A nanobody against a bacterial peptide ABC transporter substrate-binding protein

An arginine stood at the very end of the target's chain, offering a long, positively charged side chain at the rim of a site made of helices and loops. The target was a bacterial peptide ABC transporter substrate-binding protein, possibly just one domain of it, and the binder was a nanobody of 116 residues. All the structures and binding effects described here were predicted by computation, and none should be taken as a laboratory result.

Target sequence: MAVSIPESDWKKFRRLREVALERFCDRTLQEIAKLAADASSGLHQRYLKIYTLMQRRDREMGRAFDDPRRSWALQQLSVMYALGLLEVGELDAFTDKTREVVKFLSTR

Starting nanobody: QVQLVESGGGLVQPGGRLRLSCAASGFTFSDYAMQWYRQSPGTERELVAAIAADGDPTDYGDSVKGRFTISRDNAKTTVYLEMNSLKPEDTATYYCSAFNVDAWYWGRGTQVTVSS

Computed backbone of the complex, before any changes:
């Protein structure tokens, strides 16, 4: 079982990564909007909650999306899968080997 | 604070042997898959070997299959790379990595030089 993504899946990975990044950003921006609008918290508290959220989301973004390379694309794909950023069927476009490794890395 | 500390690198003749160790601390080692990567000057960092959190399965890069063996000792929180039949093209900095979907850690690396 190779842990590097097969060449045949590399282009598919890069395309899916761009879509998943947009979904991640959309979810994060929705969370920010909800926190900003929460009148049950004072303005300073809302600011601090948003700051803390962004720090957490930035660490997740780094794991899933930073510096994509074939030698760790499967780990990144597994993070995208675990974060719920892939839709039904999107993983099916990859080879059986890629799908098996991603599921294995995602389920610990 | 998380630490991954590689050791066991050095200078060796072609055909020789080395055993790398990576001592881990600051996280629950048994929750992480472990990997060895390597990088030579002018190349991308490449995956050498991987081992699942519970020790099985393992996997290897094509250029090292049959020559290198990855293993782990969860009681000692250490991962190993036994390298046999070393070739000049194995010359690189070798990095230990700990991965699960919640966190990804890297060591600083240890140099392996294979030269006559």
């Amino acid at each position: 079982m190779a842990v590097s993504i097969p060449e045949s899946d590399w282009k598919k990975f890069r395309r899916l990564r761009e879509v998943a990044l947009e979904r991640f950003c959309d979810r994060t921006l929705q969370e920010i909007a909800k926190l900003a609008a929460d009148a049950s918290s004072g303005l300073h508290q809302r600011y601090l909650k948003i700051y803390t959220l962004m720090q957490r989301r930035d660490r997740e973004m780094g794991r899933a999306f930073d510096d994509p390379r074939r030698s760790w694309a499967l780990q990144q794909l597994s993070v995208m899968y675990a974060l719920g950023l892939l839709e039904v069927g999107e993983l099916d476009a990859f080879t059986d080997k890629t799908r098996e490794v991603v599921k294995f890395l995602s389920t610990r | 604070q998380v630490q991954l500390v590689e050791s066991g690198g050095g200078l060796v003749q072609p055909g020789g042997r080395l055993r790398l160790s990576c001592a881990a601390s600051g996280f629950t080692f048994s929750d992480y898959a472990m990997q060895w990567y390597r990088q030579s000057p002018g190349t991308e960092r490449e995956l050498v070997a991987a081992i699942a959190a519970d020790g099985d399965p393992t996997d290897y890069g094509d250029s090292v299959k049959g020559r290198f063996t990855i293993s782990r000792d969860n009681a000692k929180t250490t991962v190993y790379l036994e390298m046999n039949s070393l070739k000049p093209e194995d010359t690189a900095t070798y990095y230990c990595s700990a991965f699960n979907v919640d966190a990804w850690y890297w060591g600083r690396g240890t140099q392996v030089t294979v030269s006559s």

Residues were numbered sequentially along each chain, without antibody numbering conventions. At the start, the binder's Asp102 in CDR3 formed a salt bridge with that terminal arginine, Arg108. The binder's Phe99 and Val101 lay against the target helix bearing Gln75 and Val79, while its Tyr37, Trp104 and Trp106 gathered around the target's Trp72. In CDR2, Ala52 and Pro57 met the target's Phe104, and Asp59 reached the target's first few residues. A script chose the mutations, and each candidate was built on the best design so far and compared with it.

1. The first candidate carried N100D in CDR3, and predicted affinity decreased. The binder's Asn100 had only grazed the target's Arg108. An acid near an arginine might seem a natural pairing, but the model could not place the mutant with confidence, so there were no reliable contacts to explain the loss. Asn100 stayed.

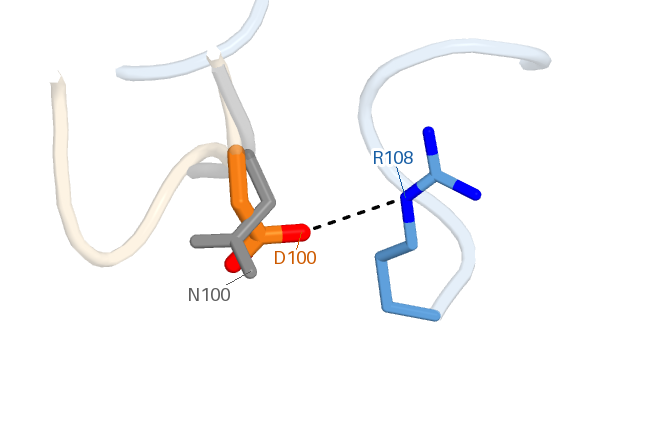
The binder's N100D is shown near the target's Arg108, with the old side chain in gray, the new one in orange and target residues in blue. Only one of the repeated predictions is pictured each time, with dashes for its possible hydrogen bonds; the text follows the consensus of the predictions, so the two can differ.

2. With Q35L in CDR1, predicted affinity increased. Leucine, like the glutamine before it, made only glancing contact with the target's Gln75, but the binder's Phe99 now also packed against the target's Ser78. The benefit may have been indirect, with a nonpolar side chain helping the aromatic ring settle against the helix. Leu35 was carried forward.

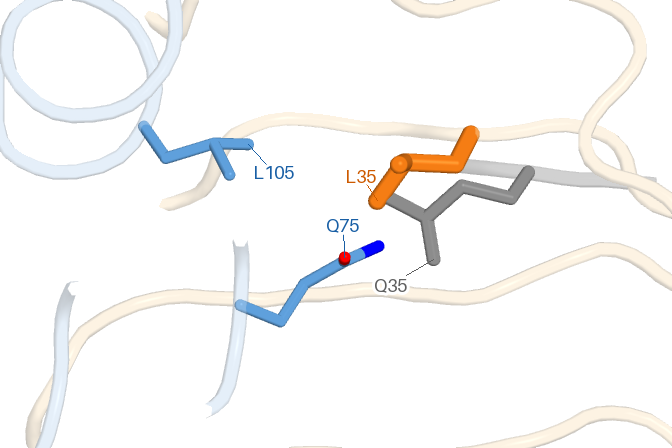
Q35L is shown with the target's Gln75 and Leu105.

3. D59G in CDR2 brought an increase in predicted affinity. The binder's Asp59 had rested against the target's Met1 and Val3, which glycine hardly reached. However, new backbone-to-backbone hydrogen bonds appeared, joining the binder's Thr58 to Met1 and its Tyr60 to both Met1 and Val3. Removing the side chain probably let the two main chains approach and pair. Gly59 was kept.

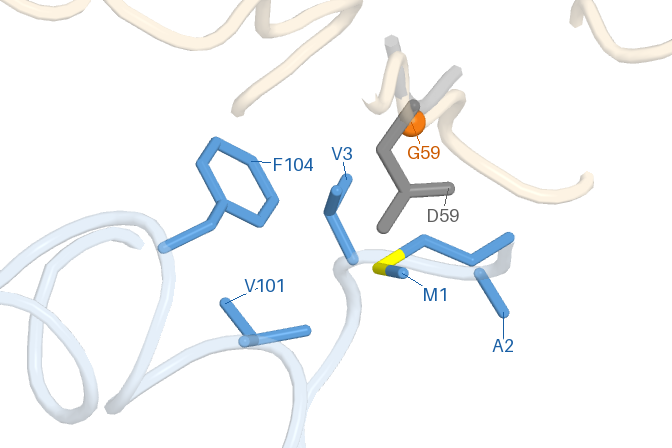
D59G is shown with the target's Met1, Ala2, Val3, Val101 and Phe104.

4. This candidate combined P57L in CDR2 with D102R in CDR3, and predicted affinity decreased. The binder's Pro57 had packed against the target's Met1 and Phe104, whereas leucine held only Phe104. Arg102 retained the backbone hydrogen bond to the target's Arg63 but gave up the salt bridge to Arg108. The binder also lost Tyr60's backbone pairing and Val101's contact with the target's Ser106. Either mutation could have been responsible, and neither was retained.

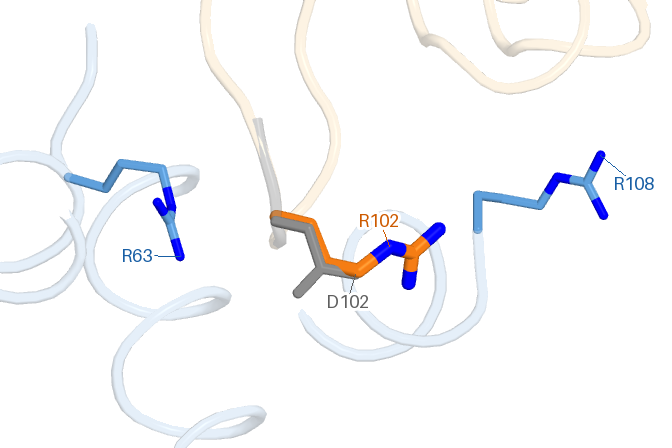
D102R is shown with the target's Arg63 and Arg108.

5. Pairing P57L with G59D decreased predicted affinity. Leu57 again touched the target's Phe104 without Met1, and the restored Asp59 leaned on the target's Val3. The backbone hydrogen bonds from the binder's Thr58 and Tyr60 disappeared. That fitted the idea that a side chain at position 59 obstructed the pairing, although the leucine may have contributed too. The best design so far was unchanged.

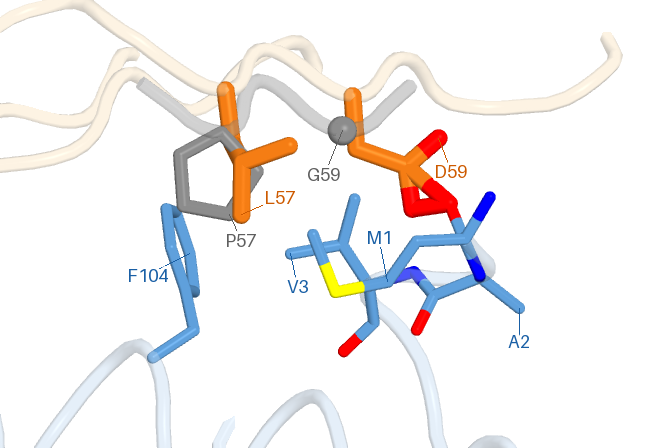
G59D and P57L are shown with the target's Met1, Ala2, Val3 and Phe104.

6. F99R and D102S, both in CDR3, together produced a large decrease in predicted affinity. The binder's Phe99 had covered the target's Gln75, Val79 and Leu105, and Asp102 had engaged Arg63 and Arg108. No trustworthy bound arrangement emerged for the mutant. Putting a charge on a largely nonpolar patch was a plausible cost, but it could not be separated from the loss of the aspartate. Both mutations were discarded.

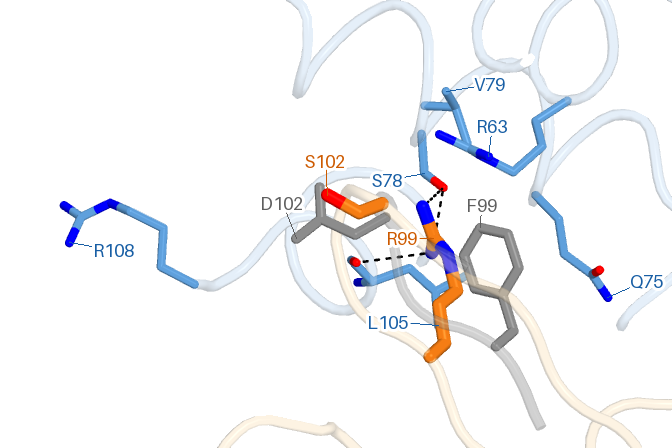
F99R and D102S are shown with the target's Arg63, Gln75, Ser78, Val79, Leu105 and Arg108.

7. The next candidate carried P57L alone, and predicted affinity went down. Leucine reached the target's Met1 and Phe104, just as proline had. The losses lay in the binder's CDR3, where Val101 left the target's Ser106 and Asp102 lost its salt bridge to Arg108. Proline restricts the backbone, so replacing it may have altered CDR2 and shifted how the whole nanobody sat. Pro57 remained.

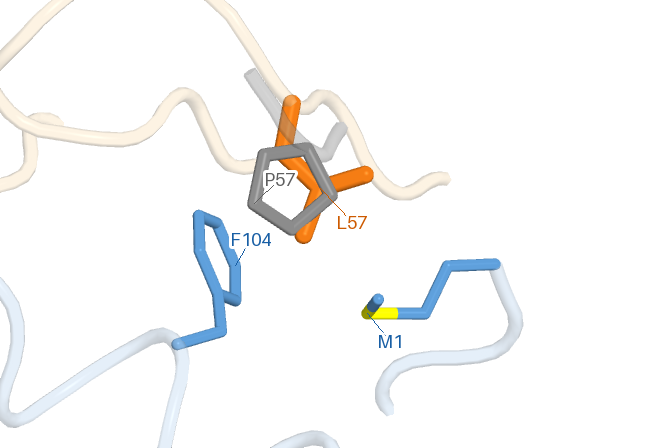
P57L is shown with the target's Met1 and Phe104.

8. When A53D in CDR2 was combined with D102R, predicted affinity increased. The binder's Ala53 had touched the target's Thr107. Asp53 instead formed a salt bridge with Arg108, as did the neighboring Asp54. Arg102 kept the backbone bond to the target's Arg63 and added a hydrogen bond to the backbone of Arg108. Acids in CDR2 had thus taken over the arginine's charge, which may have freed position 102 for another role. The pair was carried forward, despite the loss of Tyr60's backbone pairing and of Ala50's contact with the target's Phe104.

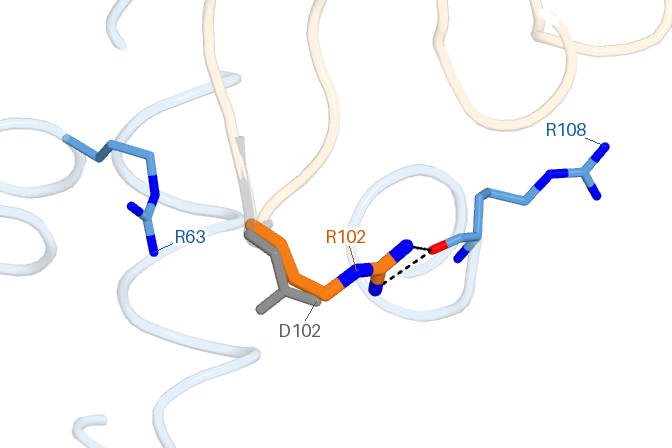
D102R is shown with the target's Arg63 and Arg108.

9. P57L was then made on this new background, and predicted affinity decreased sharply. Where the binder's proline had packed against the target's Met1 and Phe104, leucine merely brushed Met1 and no longer reached Phe104. A larger hydrophobic side chain had bought less contact, again suggesting that the shape and stiffness of proline mattered more than bulk. The mutation was dropped.

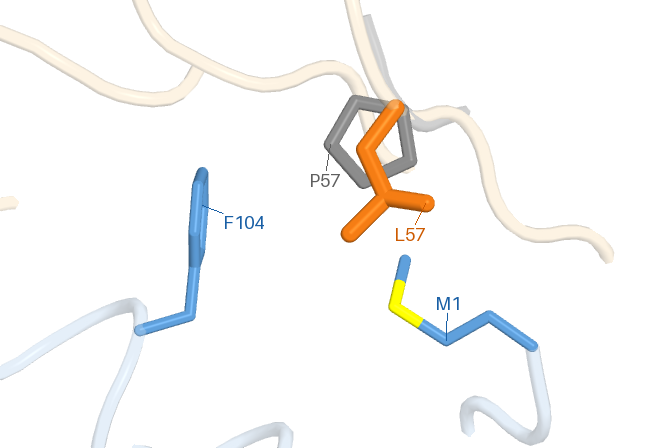
P57L is shown on this background with the target's Met1 and Phe104.

10. With A103S and W104F in CDR3, there was a large decrease in predicted affinity. Position 103 scarcely touched the target's Arg63 as either alanine or serine. The binder's Trp104, however, had spanned the target's Arg63, Trp72, Gln75 and Gln76, and phenylalanine kept only Gln75. In the framework, Tyr37 came away from Trp72, and Glu44 lost its packing and salt bridge with the target's Arg69. The smaller ring seemed the likelier cause, though it was not tested alone. Neither mutation was kept.

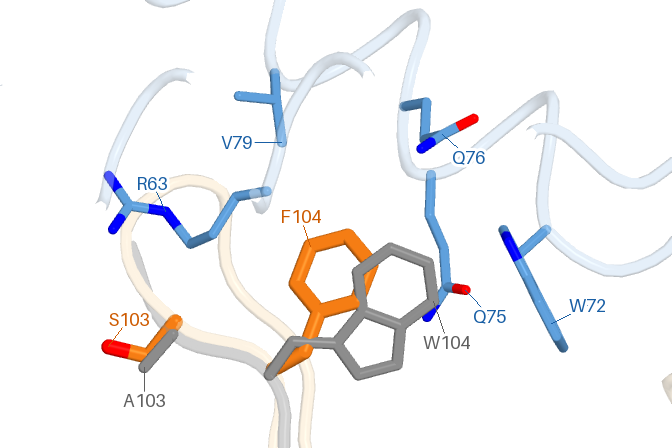
W104F and A103S are shown with the target's Arg63, Trp72, Gln75, Gln76 and Val79.

11. D53W came together with A103G, and predicted affinity increased. The binder's position 53 traded its salt bridge for broad packing against the target's Phe104, Leu105 and Arg108, a surface well suited to a large, flat ring. Arg108 also found a new acidic partner in the binder's Asp31, in CDR1. Gly103, like alanine, only skimmed the target's Arg63. The new contacts pointed toward the tryptophan, but glycine could have helped by relaxing CDR3. Both were carried forward.

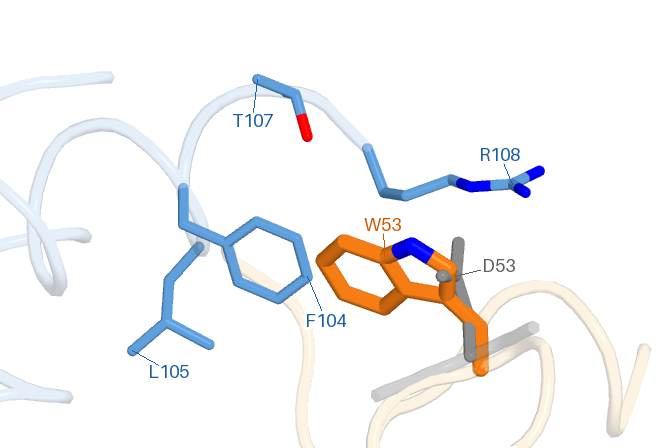
D53W is shown with the target's Phe104, Leu105, Thr107 and Arg108.

12. For P57E with G103T, the model predicted a steep decrease in affinity. Glu57 still packed against the target's Met1 and Phe104, but brought a charge to nonpolar neighbors, and Thr103 remained marginal to Arg63. The binder's Trp53 left Phe104 and Leu105 and picked up Thr107, while Tyr37 lost the target's Trp72. Recovering Ala50's contact with Phe104 and Tyr60's backbone bond to Met1 evidently did not compensate. The mutations' separate shares were unknown, and both were set aside.

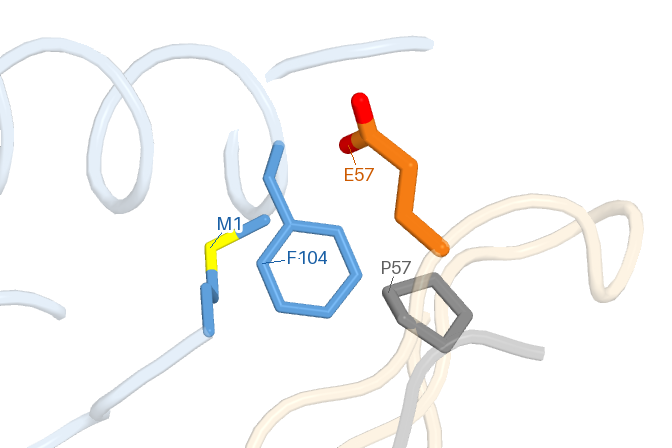
P57E is shown with the target's Met1 and Phe104.

13. D31P in CDR1 decreased predicted affinity. The binder's Asp31 had formed a salt bridge with the target's Arg108, whereas proline, with no charge to offer, barely reached it. The binder's Trp53 also lost contact with the target's Leu105, so the aspartate may have helped organize this corner of the interface. Asp31 was retained.

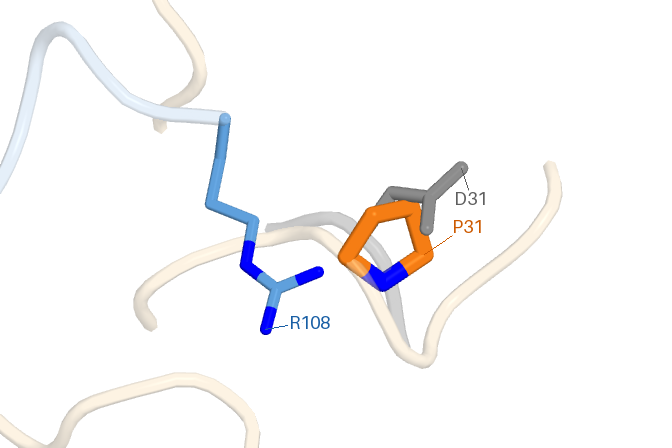
D31P is shown with the target's Arg108.

14. S30A, also in CDR1, left predicted affinity essentially unchanged. The binder's serine and the alanine replacing it both lay at the fringe of the interface, with at most a faint contact to the target's Arg108. The hydroxyl group apparently contributed little. The best design so far kept Ser30.

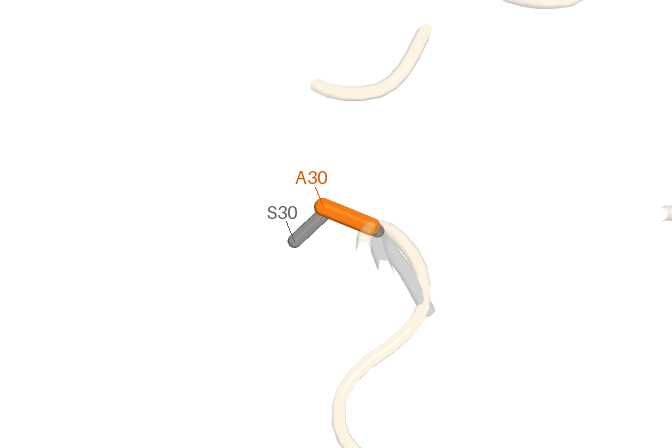
S30A is shown with no target residue close enough to be drawn.

15. R102D restored the starting residue in CDR3, and predicted affinity decreased greatly. The binder's Asp102 kept the backbone bond to the target's Arg63, but lost the hydrogen bond to the backbone of Arg108 and did not regain its old salt bridge. With the binder's Asp31 and Asp54 already serving Arg108, another acid probably had little to gain. This single mutation showed the predicted value of Arg102 on this background, and the arginine stayed.

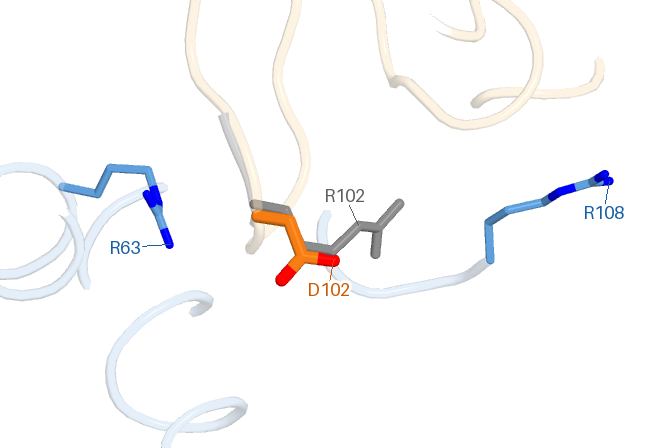
R102D is shown with the target's Arg63 and Arg108.

16. W53R in CDR2 caused a large decrease in predicted affinity. The binder's Trp53 had covered the target's Phe104, Leu105 and Arg108, while arginine packed on Thr107 and hydrogen-bonded to the backbone of Arg108. The binder also lost Asp31's salt bridge, Tyr37's packing on Trp72 and Glu44's packing on Arg69, with apparently too little return from contacts regained by Ala50, Tyr60 and Phe99. Losing the ring and placing a positive charge beside Arg108 probably both hurt. Trp53 was kept.

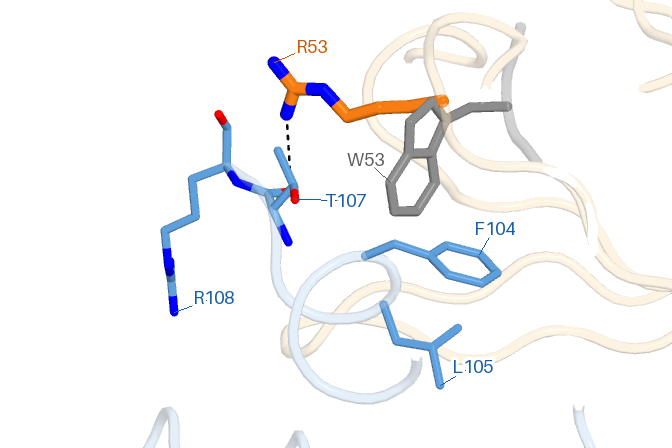
W53R is shown with the target's Phe104, Leu105, Thr107 and Arg108.

The best design overall was candidate 11, which differed from the start by Q35L, A53W, D59G, D102R and A103G. Its interface was modelled with confidence, and its predicted affinity was far higher than that of the starting nanobody.

Final nanobody: QVQLVESGGGLVQPGGRLRLSCAASGFTFSDYAMLWYRQSPGTERELVAAIAWDGDPTGYGDSVKGRFTISRDNAKTTVYLEMNSLKPEDTATYYCSAFNVRGWYWGRGTQVTVSS

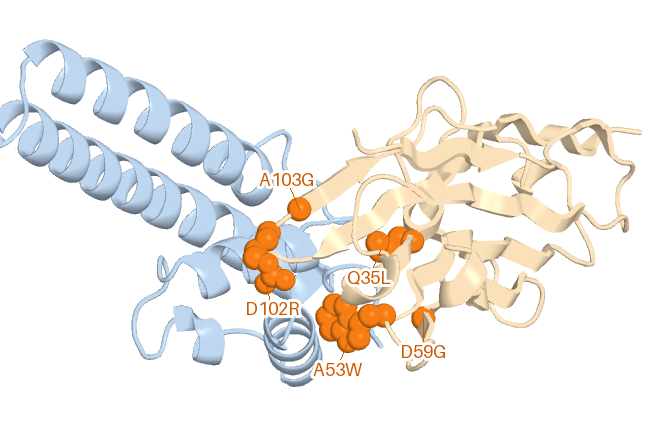
The whole final complex is shown with the target in pale blue, the binder in pale orange and the side chains that differ from the start as orange spheres.

Around the target's Arg108, the predictions favored acids at binder positions 31 and 54, an arginine at 102 to bond to the target's backbone, and a tryptophan at 53 extending over the target's Phe104 and Leu105. Along the target helix from Gln75 to Ala82, the favored design held the nonpolar Phe99 and Val101. Around the target's Trp72 it held the aromatic Tyr37, Trp104 and Trp106, with Glu44 paired to the target's Arg69 nearby. Several of these residues were never varied alone, so their support came mainly from modelled contacts. Near the target's Met1, the predictions favored proline at binder position 57 and glycine at 59, and they preferred leucine to glutamine at 35.

The predictions argued against leucine at binder position 57, arginine at 53, proline at 31, aspartate at 100, and a return to aspartate at 102 once other acids had engaged Arg108. Evidence from paired mutations also discouraged a charge at 57 or 99 and a smaller ring at 104. Overall, they favored broad rings on the target's nonpolar patches, a constrained CDR2, and charges placed where each had a partner.